User: The target is (4S)-4-hydroxy-5-phosphonooxypentane-2,3-dione isomerase, and the binder is a 124-residue nanobody.

Target sequence: MRTGTMRTLHAEFTAKPGCAEEIAERLAEYGRSVRAEPGNVIFAPNRREDDPDRFFVFEAYADEEAFQTHLAAPYGGPFNEALGPLIREPASVLTLLTPVE

Starting nanobody: QVQLVESGGGLVQAGGSLRLSCAASGRTFNINVMGWFRQAPGKEREFVAAIRRSDGKTYYADSVKGRFTISRDNAKNTVYLQMNSLKPEDTAVYYCAALVVERYDGRLLLRWYWGQGTQVTVSS

Structure prediction before any mutation:
């Protein structure tokens, strides 16, 4: 029996020069798909005010299974393939979180 | 560092069948999902089917449900796509893909690896 602990994380990536607006557009479209997932609680993409090339996405899923379902979603591969050439990191960088509450 | 090698593409008449194979090699332990995407000329790459490594759960695009079956052979690190009742609109380059989740200094990198693609052509 598995108790439902919310899966929280943030994703980060940094735009290459001139790429931030394309990233923002693609991320907004991707986010609409993610927020439609029954198990997604939050998908909140943001850009840093002090460096608008730096993206920070807070995400929450109802439980670990919901997060794994998100990882298998059909739009993930195409989004990440499109994102890769636009960002400085090798891929989206995820930090798993433990809720304080 | 995962390599994916597809095989099994070719020319087939409408209503026919093909079986695609994709063998994974390298650091395959961290593969979370394997699957198939396809791209027709002038179109965006689209999802076809996927299988989750941990429990074998499968996912299909609506356009292929009932006609295509994804399966795996864990001993060979290989996935298969059995394509039945093929239609001309199934004509595309089919790409094997793998999602790898790597731990990196307390963080995770989500890396997608892609094969070279194999052409499937369905004639009427």
């Amino acid at each position: 029996m598995r108790t439902g602990t919310m899966r929280t994380l943030h994703a980060e990536f940094t735009a290459k020069p001139g790429c931030a607006e394309e990233i923002a557009e693609r991320l907004a479209e991707y986010g609409r798909s993610v927020r439609a997932e029954p198990g997604n609680v939050i998908f909140a993409p943001n850009r840093r005010e002090d460096d608008p090339d730096r993206f920070f996405v807070f995400e929450a899923y109802a439980d670990e299974e919901a997060f794994q379902t998100h990882l298998a979603a059909p739009y993930g591969g195409p989004f990440n393939e499109a994102l890769g050439p636009l960002i400085r990191e090798p891929a989206s960088v995820l930090t798993l979180l433990t809720p304080v509450e | 560092q995962v390599q994916l090698v597809e095989s099994g593409g070719g020319l087939v008449q409408a209503g026919g069948s093909l079986r695609l194979s994709c063998a994974a090699s390298g650091r395959t332990f961290n593969i979370n999902v394997m699957g198939w995407f396809r791209q027709a000329p002038g179109k965006e790459r689209e999802f076809v089917a996927a299988i989750r490594r941990s429990d074998g759960k499968t996912y299909y695009a609506d356009s292929v449900k009932g006609r295509f079956t994804i399966s795996r052979d864990n001993a060979k690190n290989t996935v298969y796509l059995q394509m039945n009742s093929l239609k001309p609109e199934d004509t595309a380059v089919y790409y094997c893909a793998a999602l790898v989740v790597e731990r990196y200094d307390g963080r995770l990198l989500l890396r997608w690896y892609w094969g070279q693609g194999t052409q499937v052509t369905v004639s009427s």

Where is the binding site?

Expert: It spans the target's helical surface from E65 to E81 and a loop and strand from P90 to L96. The nanobody meets the helical part with framework and CDR residues, and lays CDR3 along the strand. Numbering is sequential along each chain, not an antibody scheme. All structures and binding effects here are computed, not measured.

User: In CDR3, R107 rests against target V93. How does R107M change predicted binding?

Expert: It leaves binding about as is. M107 touches target V93 and T95, and binder G106 gains a backbone hydrogen bond to target L96. However, binder L109 loses target V93, and binder R103 comes near the like-charged target R7. Gains and losses may cancel. The starting design remains the current lead.

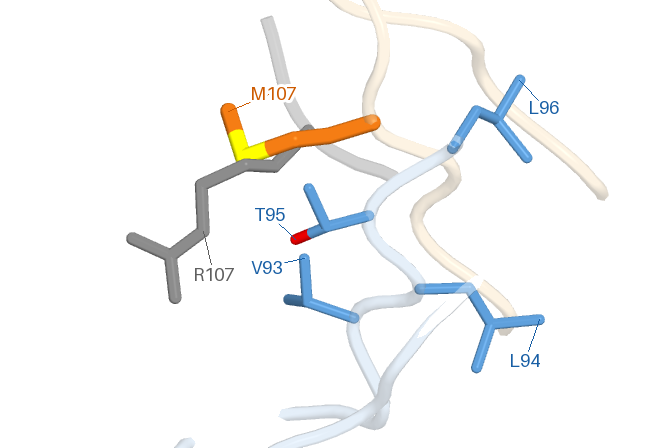
R107M beside target V93 through L96, with the old side chain gray, the new one orange and target residues blue. These views use one predicted model apiece and draw its polar contacts as dashes; the description keeps to bonds found in a majority of the models.

User: CDR3's R111 only grazes target P90 and A91. With R111K, is binding tightened or loosened?

Expert: Loosened, by the look of the prediction. Lysine keeps the positive charge and brushes the same residues, so the contacts don't explain the drop. The change is set aside.

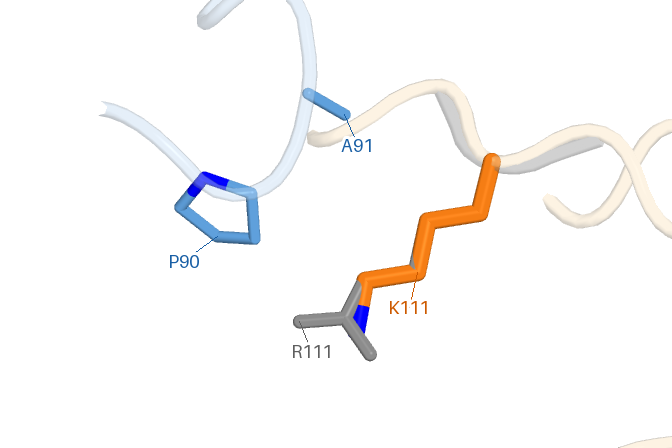
R111K with target P90 and A91.

User: Next door, W112 lies against target G76, G77 and N80. Which way does W112K shift affinity?

Expert: Sharply downward in the prediction, and the nanobody can no longer be placed reliably. Glycines leave the helix backbone exposed, and a flexible, charged lysine may be a poor cover for it. W112 stays.

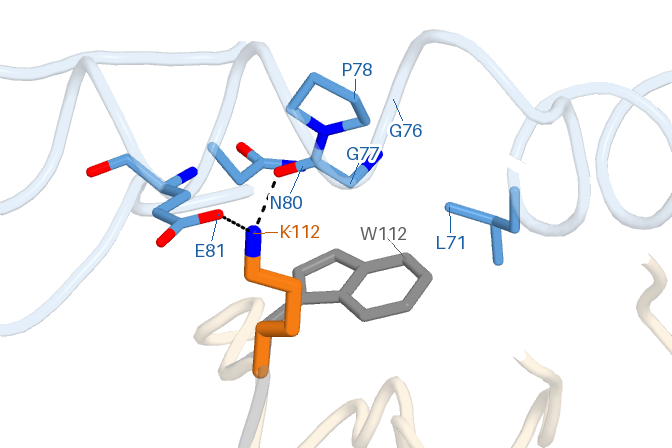
W112K with target L71, G76, G77, P78, N80 and E81.

User: What does R111W/W112N do, replacing both the arginine near target P90 and A91 and the tryptophan on the helix?

Expert: It erodes predicted binding and leaves the pose uncertain. Asparagine may be too short to cover the helix, or tryptophan may be awkward at 111, but this variant cannot separate the two. Neither is kept.

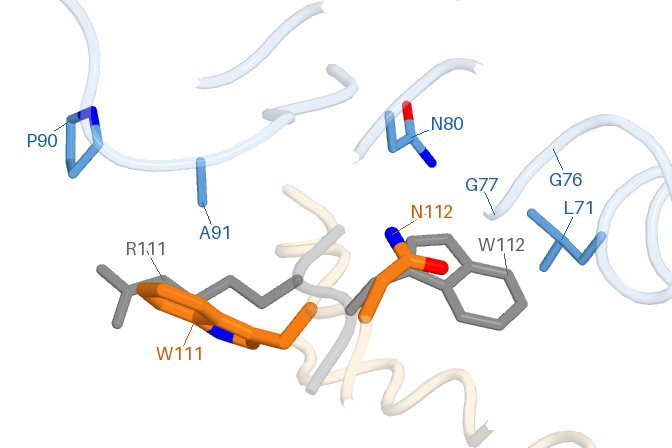
R111W/W112N with target L71, G76, G77, N80, P90 and A91.

User: CDR3's L110 contacts target L71 in the helix and L94 in the strand. Does L110I tighten or loosen binding?

Expert: It is predicted to loosen it, with no dependable pose to inspect. Isoleucine is just as hydrophobic but branches closer to the backbone, which suggests that shape matters here. L110 stays.

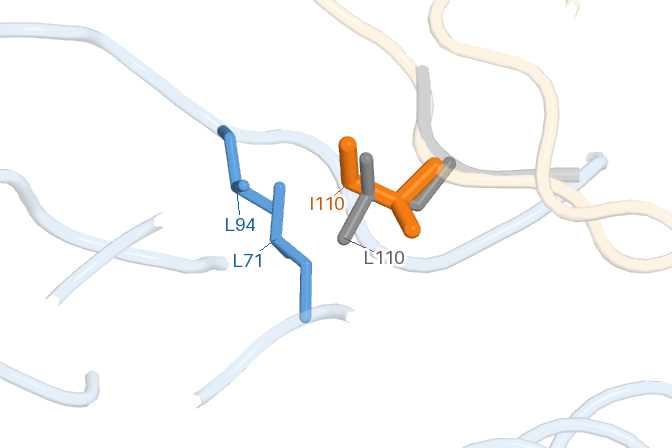
L110I with target L71 and L94.

User: CDR1's F29 has no steady target contact, and R111 skims target P90 and A91. Where does F29S/R111I take affinity?

Expert: Upward, by a large predicted margin. S29 makes no steady contact either, and I111 just brushes target A91, so direct contacts don't account for the gain. The pair might favor a better loop conformation, though neither change can be credited alone. This variant becomes the current lead.

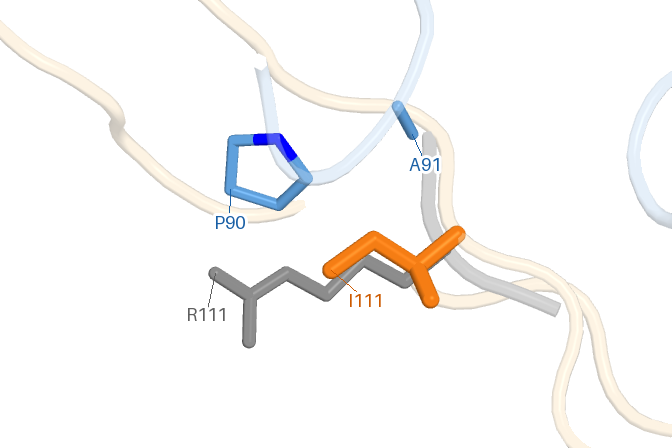
R111I with target P90 and A91.

User: In that lead, CDR3's L109 sits against target P90, A91 and V93. How does L109P affect binding?

Expert: It severely erodes predicted binding, and no trustworthy pose emerges. Proline gives up leucine's reach across this nonpolar patch and restricts the backbone, and either could upset CDR3's fit along the strand. It is discarded.

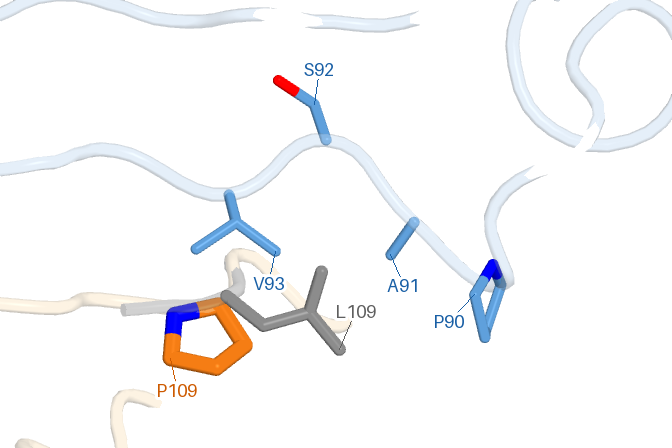
L109P with target P90, A91, S92 and V93.

User: L110 contacts target L94 in the current lead. Is binding tighter or looser with L110F?

Expert: Much looser, as modelled, even though F110 reaches target F67 and L71 as well as L94. Touching more residues need not mean fitting better. Taken with L110I, this suggests a spot suited to leucine's size and branching, so L110 stays.

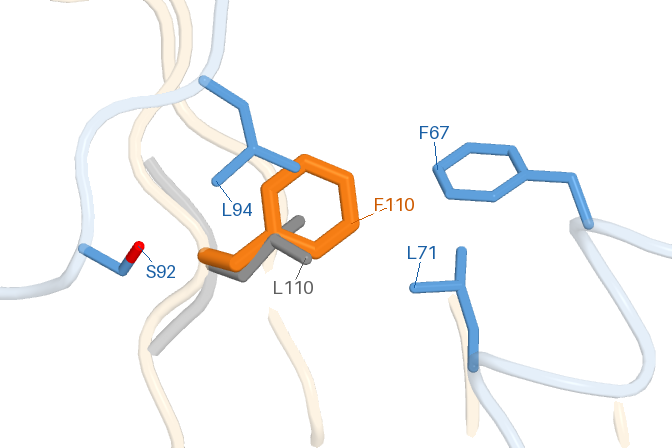
L110F with target F67, L71, S92 and L94.

User: CDR3's L108 forms a backbone hydrogen bond with target L94 and leans on target L96. Which direction does L108I move affinity?

Expert: Downward; predicted affinity drops. I108 keeps the hydrogen bond and touches target L94 and L96, but neighboring binder L109 loses target P90. Branching near the backbone may nudge the loop out of place. The change is dropped.

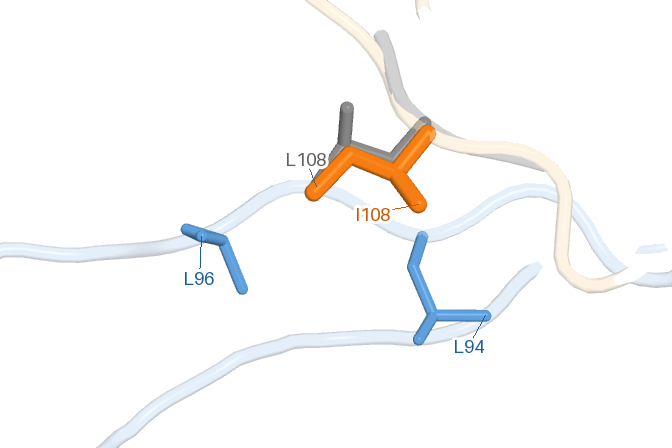
L108I with target L94 and L96.

User: CDR1's N32 hydrogen-bonds to target Q68. What does N32S do to binding?

Expert: It erodes predicted binding badly and leaves the placement in doubt. Serine can form hydrogen bonds too, but it is shorter and may not reach target Q68 as the amide does. N32 is retained.

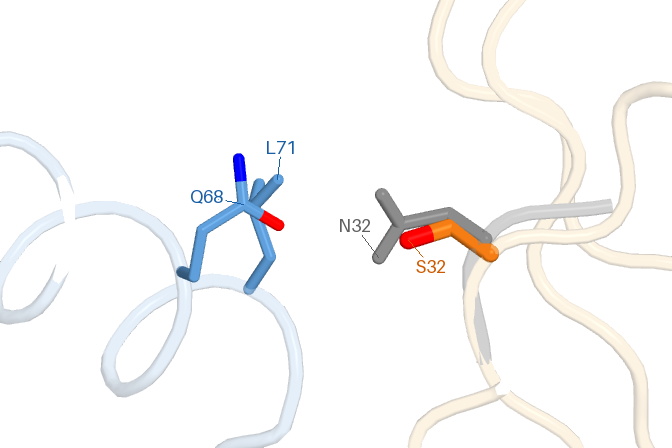
N32S with target Q68 and L71.

User: W112 still covers target G76, G77 and N80. Does W112Q tighten or loosen binding?

Expert: It tightens it, according to the prediction. Q112 lies against target G77 and N80 and hydrogen-bonds to N80. Binder L110 gains a backbone hydrogen bond to target S92, while binder L109 lets go of target P90 and A91. Glutamine may suit this spot because it is neutral, unlike lysine, and reaches farther than asparagine. The current lead now carries F29S/R111I/W112Q.

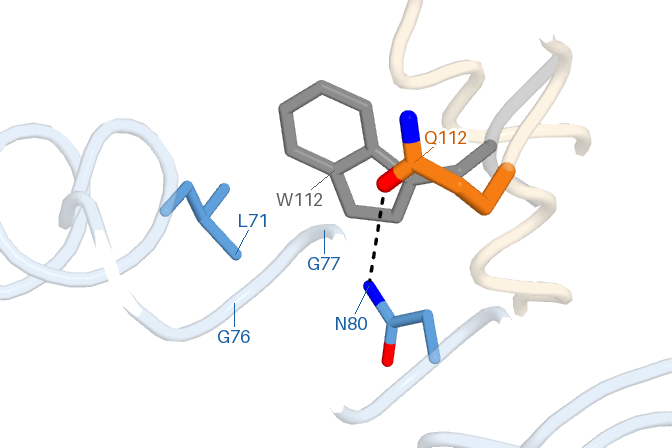
W112Q with target L71, G76, G77 and N80.

User: L109 now contacts only target V93. How does L109V shift affinity?

Expert: Steeply downward in the prediction, without a reliable pose. Valine is hydrophobic but shorter and branched near the backbone. Since proline also fares badly, leucine's reach probably matters here. L109 stays.

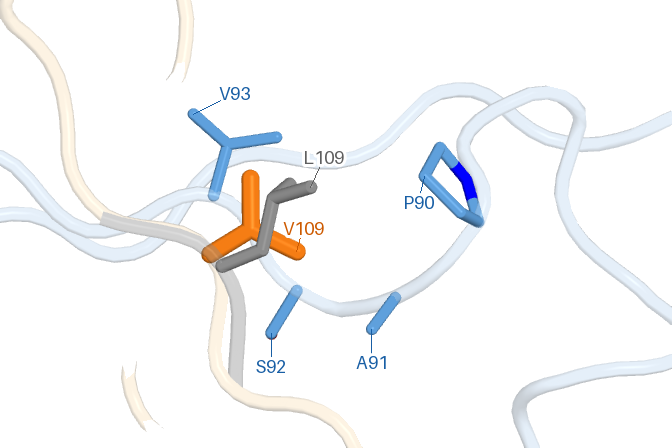
L109V with target P90, A91, S92 and V93.

User: CDR2's R53 has no steady target contact, CDR3's V101 grazes target L71, and L108 pairs with target L94's backbone while touching L96. How does R53W/V101I/L108F change binding?

Expert: It boosts predicted binding. W53 still has no steady contact, I101 still grazes target L71, and F108 keeps both of leucine's interactions. Binder L109 regains target A91. An aromatic ring may cover target L96 better, but the gain belongs to the set, and all three changes enter the current lead.

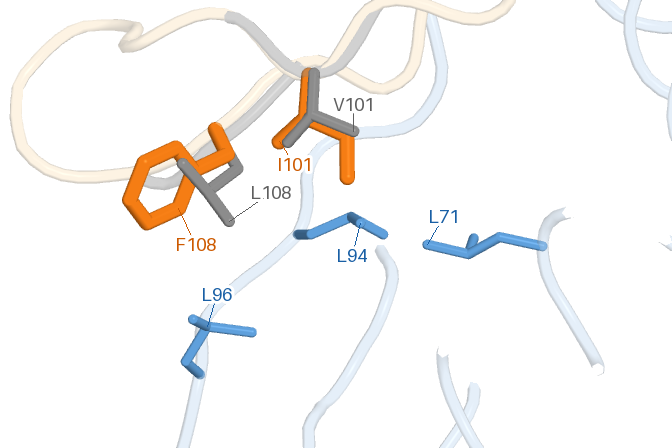
V101I/L108F with target L71, L94 and L96.

User: F108 holds that backbone bond to target L94 and rests on target L96. Is binding tightened or loosened by F108Y?

Expert: Seemingly neither, in the prediction. Y108 makes the same contacts, so the added hydroxyl appears to be tolerated without contributing. The current lead keeps F108.

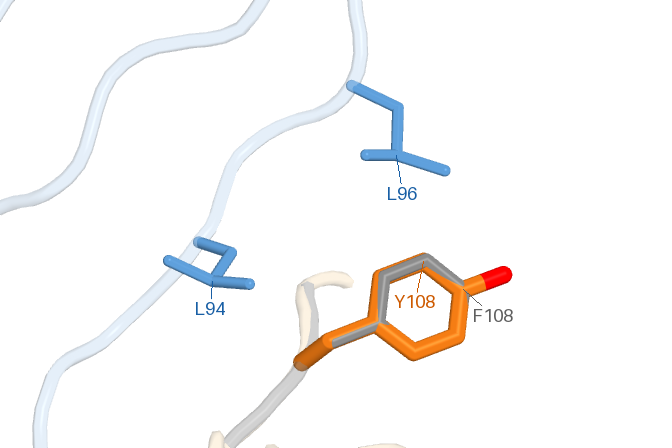
F108Y with target L94 and L96.

User: CDR1's V33 sits against target A72. Which way does V33G push affinity?

Expert: Far downward, as computed. G33 has no steady target contact, and the losses spread: binder N32 loses its hydrogen bond to target Q68, binder F37 leaves target P78, and binder R107 loses a salt bridge to target E12. Valine's small nonpolar contact may help seat the whole nanobody, so V33 stays.

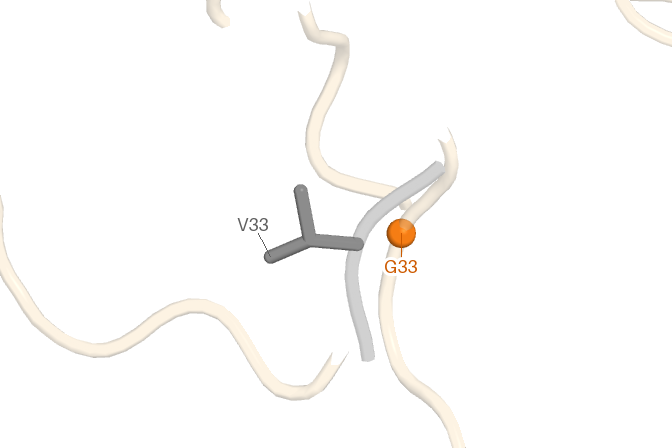
V33G, with the old binder laid onto the new pose and no target residue close enough to be drawn.

User: CDR3's E102 has no steady target contact, F108 meets target L94 and L96, and Q112 meets target G77 and N80. What does E102R/F108L/Q112D do?

Expert: It erodes predicted binding. R102 makes no steady contact, and L108 keeps the ring's partners. D112 touches and hydrogen-bonds to target N80 but loses G77, while binder L109 loses target A91. The shorter aspartate, with its charge not far from target E81, could be responsible, as could losing the ring or reversing the charge at 102. None is carried forward.

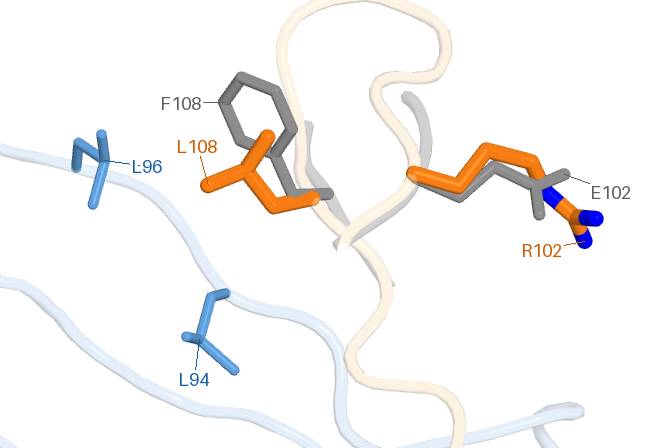
E102R/F108L with target L94 and L96.

User: Take V33 on target A72, F108 on target L94 and L96, and Q112 on target G77 and N80. Does V33N/F108L/Q112D tighten or loosen binding?

Expert: It loosens predicted binding greatly. N33 trades the contact with target A72 for a hydrogen bond to target L71's backbone, while L108 and D112 behave as in the previous variant. The steeper drop hints that a polar amide cannot replace valine's nonpolar contact, consistent with V33G, though V33N is not isolated. The current lead stands.

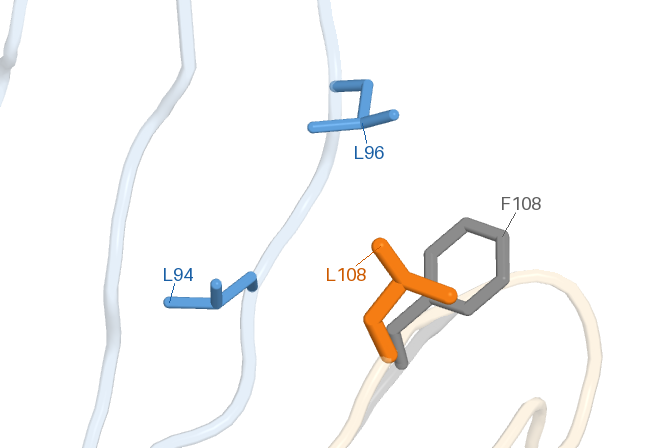
F108L with target L94 and L96.

User: Which design comes out best overall?

Expert: The one carrying F29S/R53W/V101I/L108F/R111I/W112Q. It is predicted to bind far better than the start, and its interface is modelled with confidence.

Final nanobody: QVQLVESGGGLVQAGGSLRLSCAASGRTSNINVMGWFRQAPGKEREFVAAIRWSDGKTYYADSVKGRFTISRDNAKNTVYLQMNSLKPEDTAVYYCAALVIERYDGRFLLIQYWGQGTQVTVSS

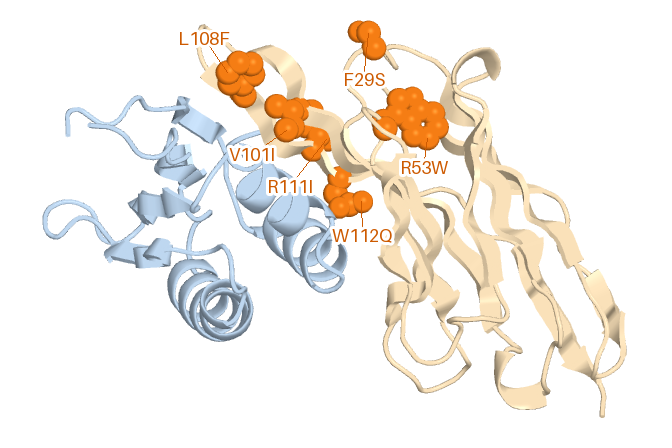
The whole final complex, with the target pale blue, the binder pale orange and the side chains that differ from the start as orange spheres.

User: What does this target want from a binder?

Expert: Along the target's strand, the predictions favor backbone pairing backed by well-shaped hydrophobic side chains. Binder positions 108 and 110 hydrogen-bond to the backbones of target L94 and S92. Phenylalanine or tyrosine suits 108, over target L96. Leucine is preferred at 109, over target P90, A91 and V93, and at 110, between target L71 and L94.

On the helical side, they favor binder N32 bonding to target Q68, a small hydrophobic V33 against target A72, and neutral glutamine at 112 beside target G77 and N80. That glutamine's hydrogen bond is absent from the final model, so fit may matter as much as the bond.

The final model also pairs binder R45 with target E81, binder R52 and K57 with target E65, and binder R107 with target E12. Binder F37, F47, Y59, L99, Y104 and W114 add packing. Of these supporting positions, only 107 is varied, and methionine does about as well there in the starting design.

The predictions argue against isoleucine at 108 or 110, phenylalanine at 110, proline or valine at 109, serine at 32, glycine at 33, and lysine at 111 or 112. Asparagine at 33 and asparagine or aspartate at 112 are also suspect, though they appear only alongside other changes.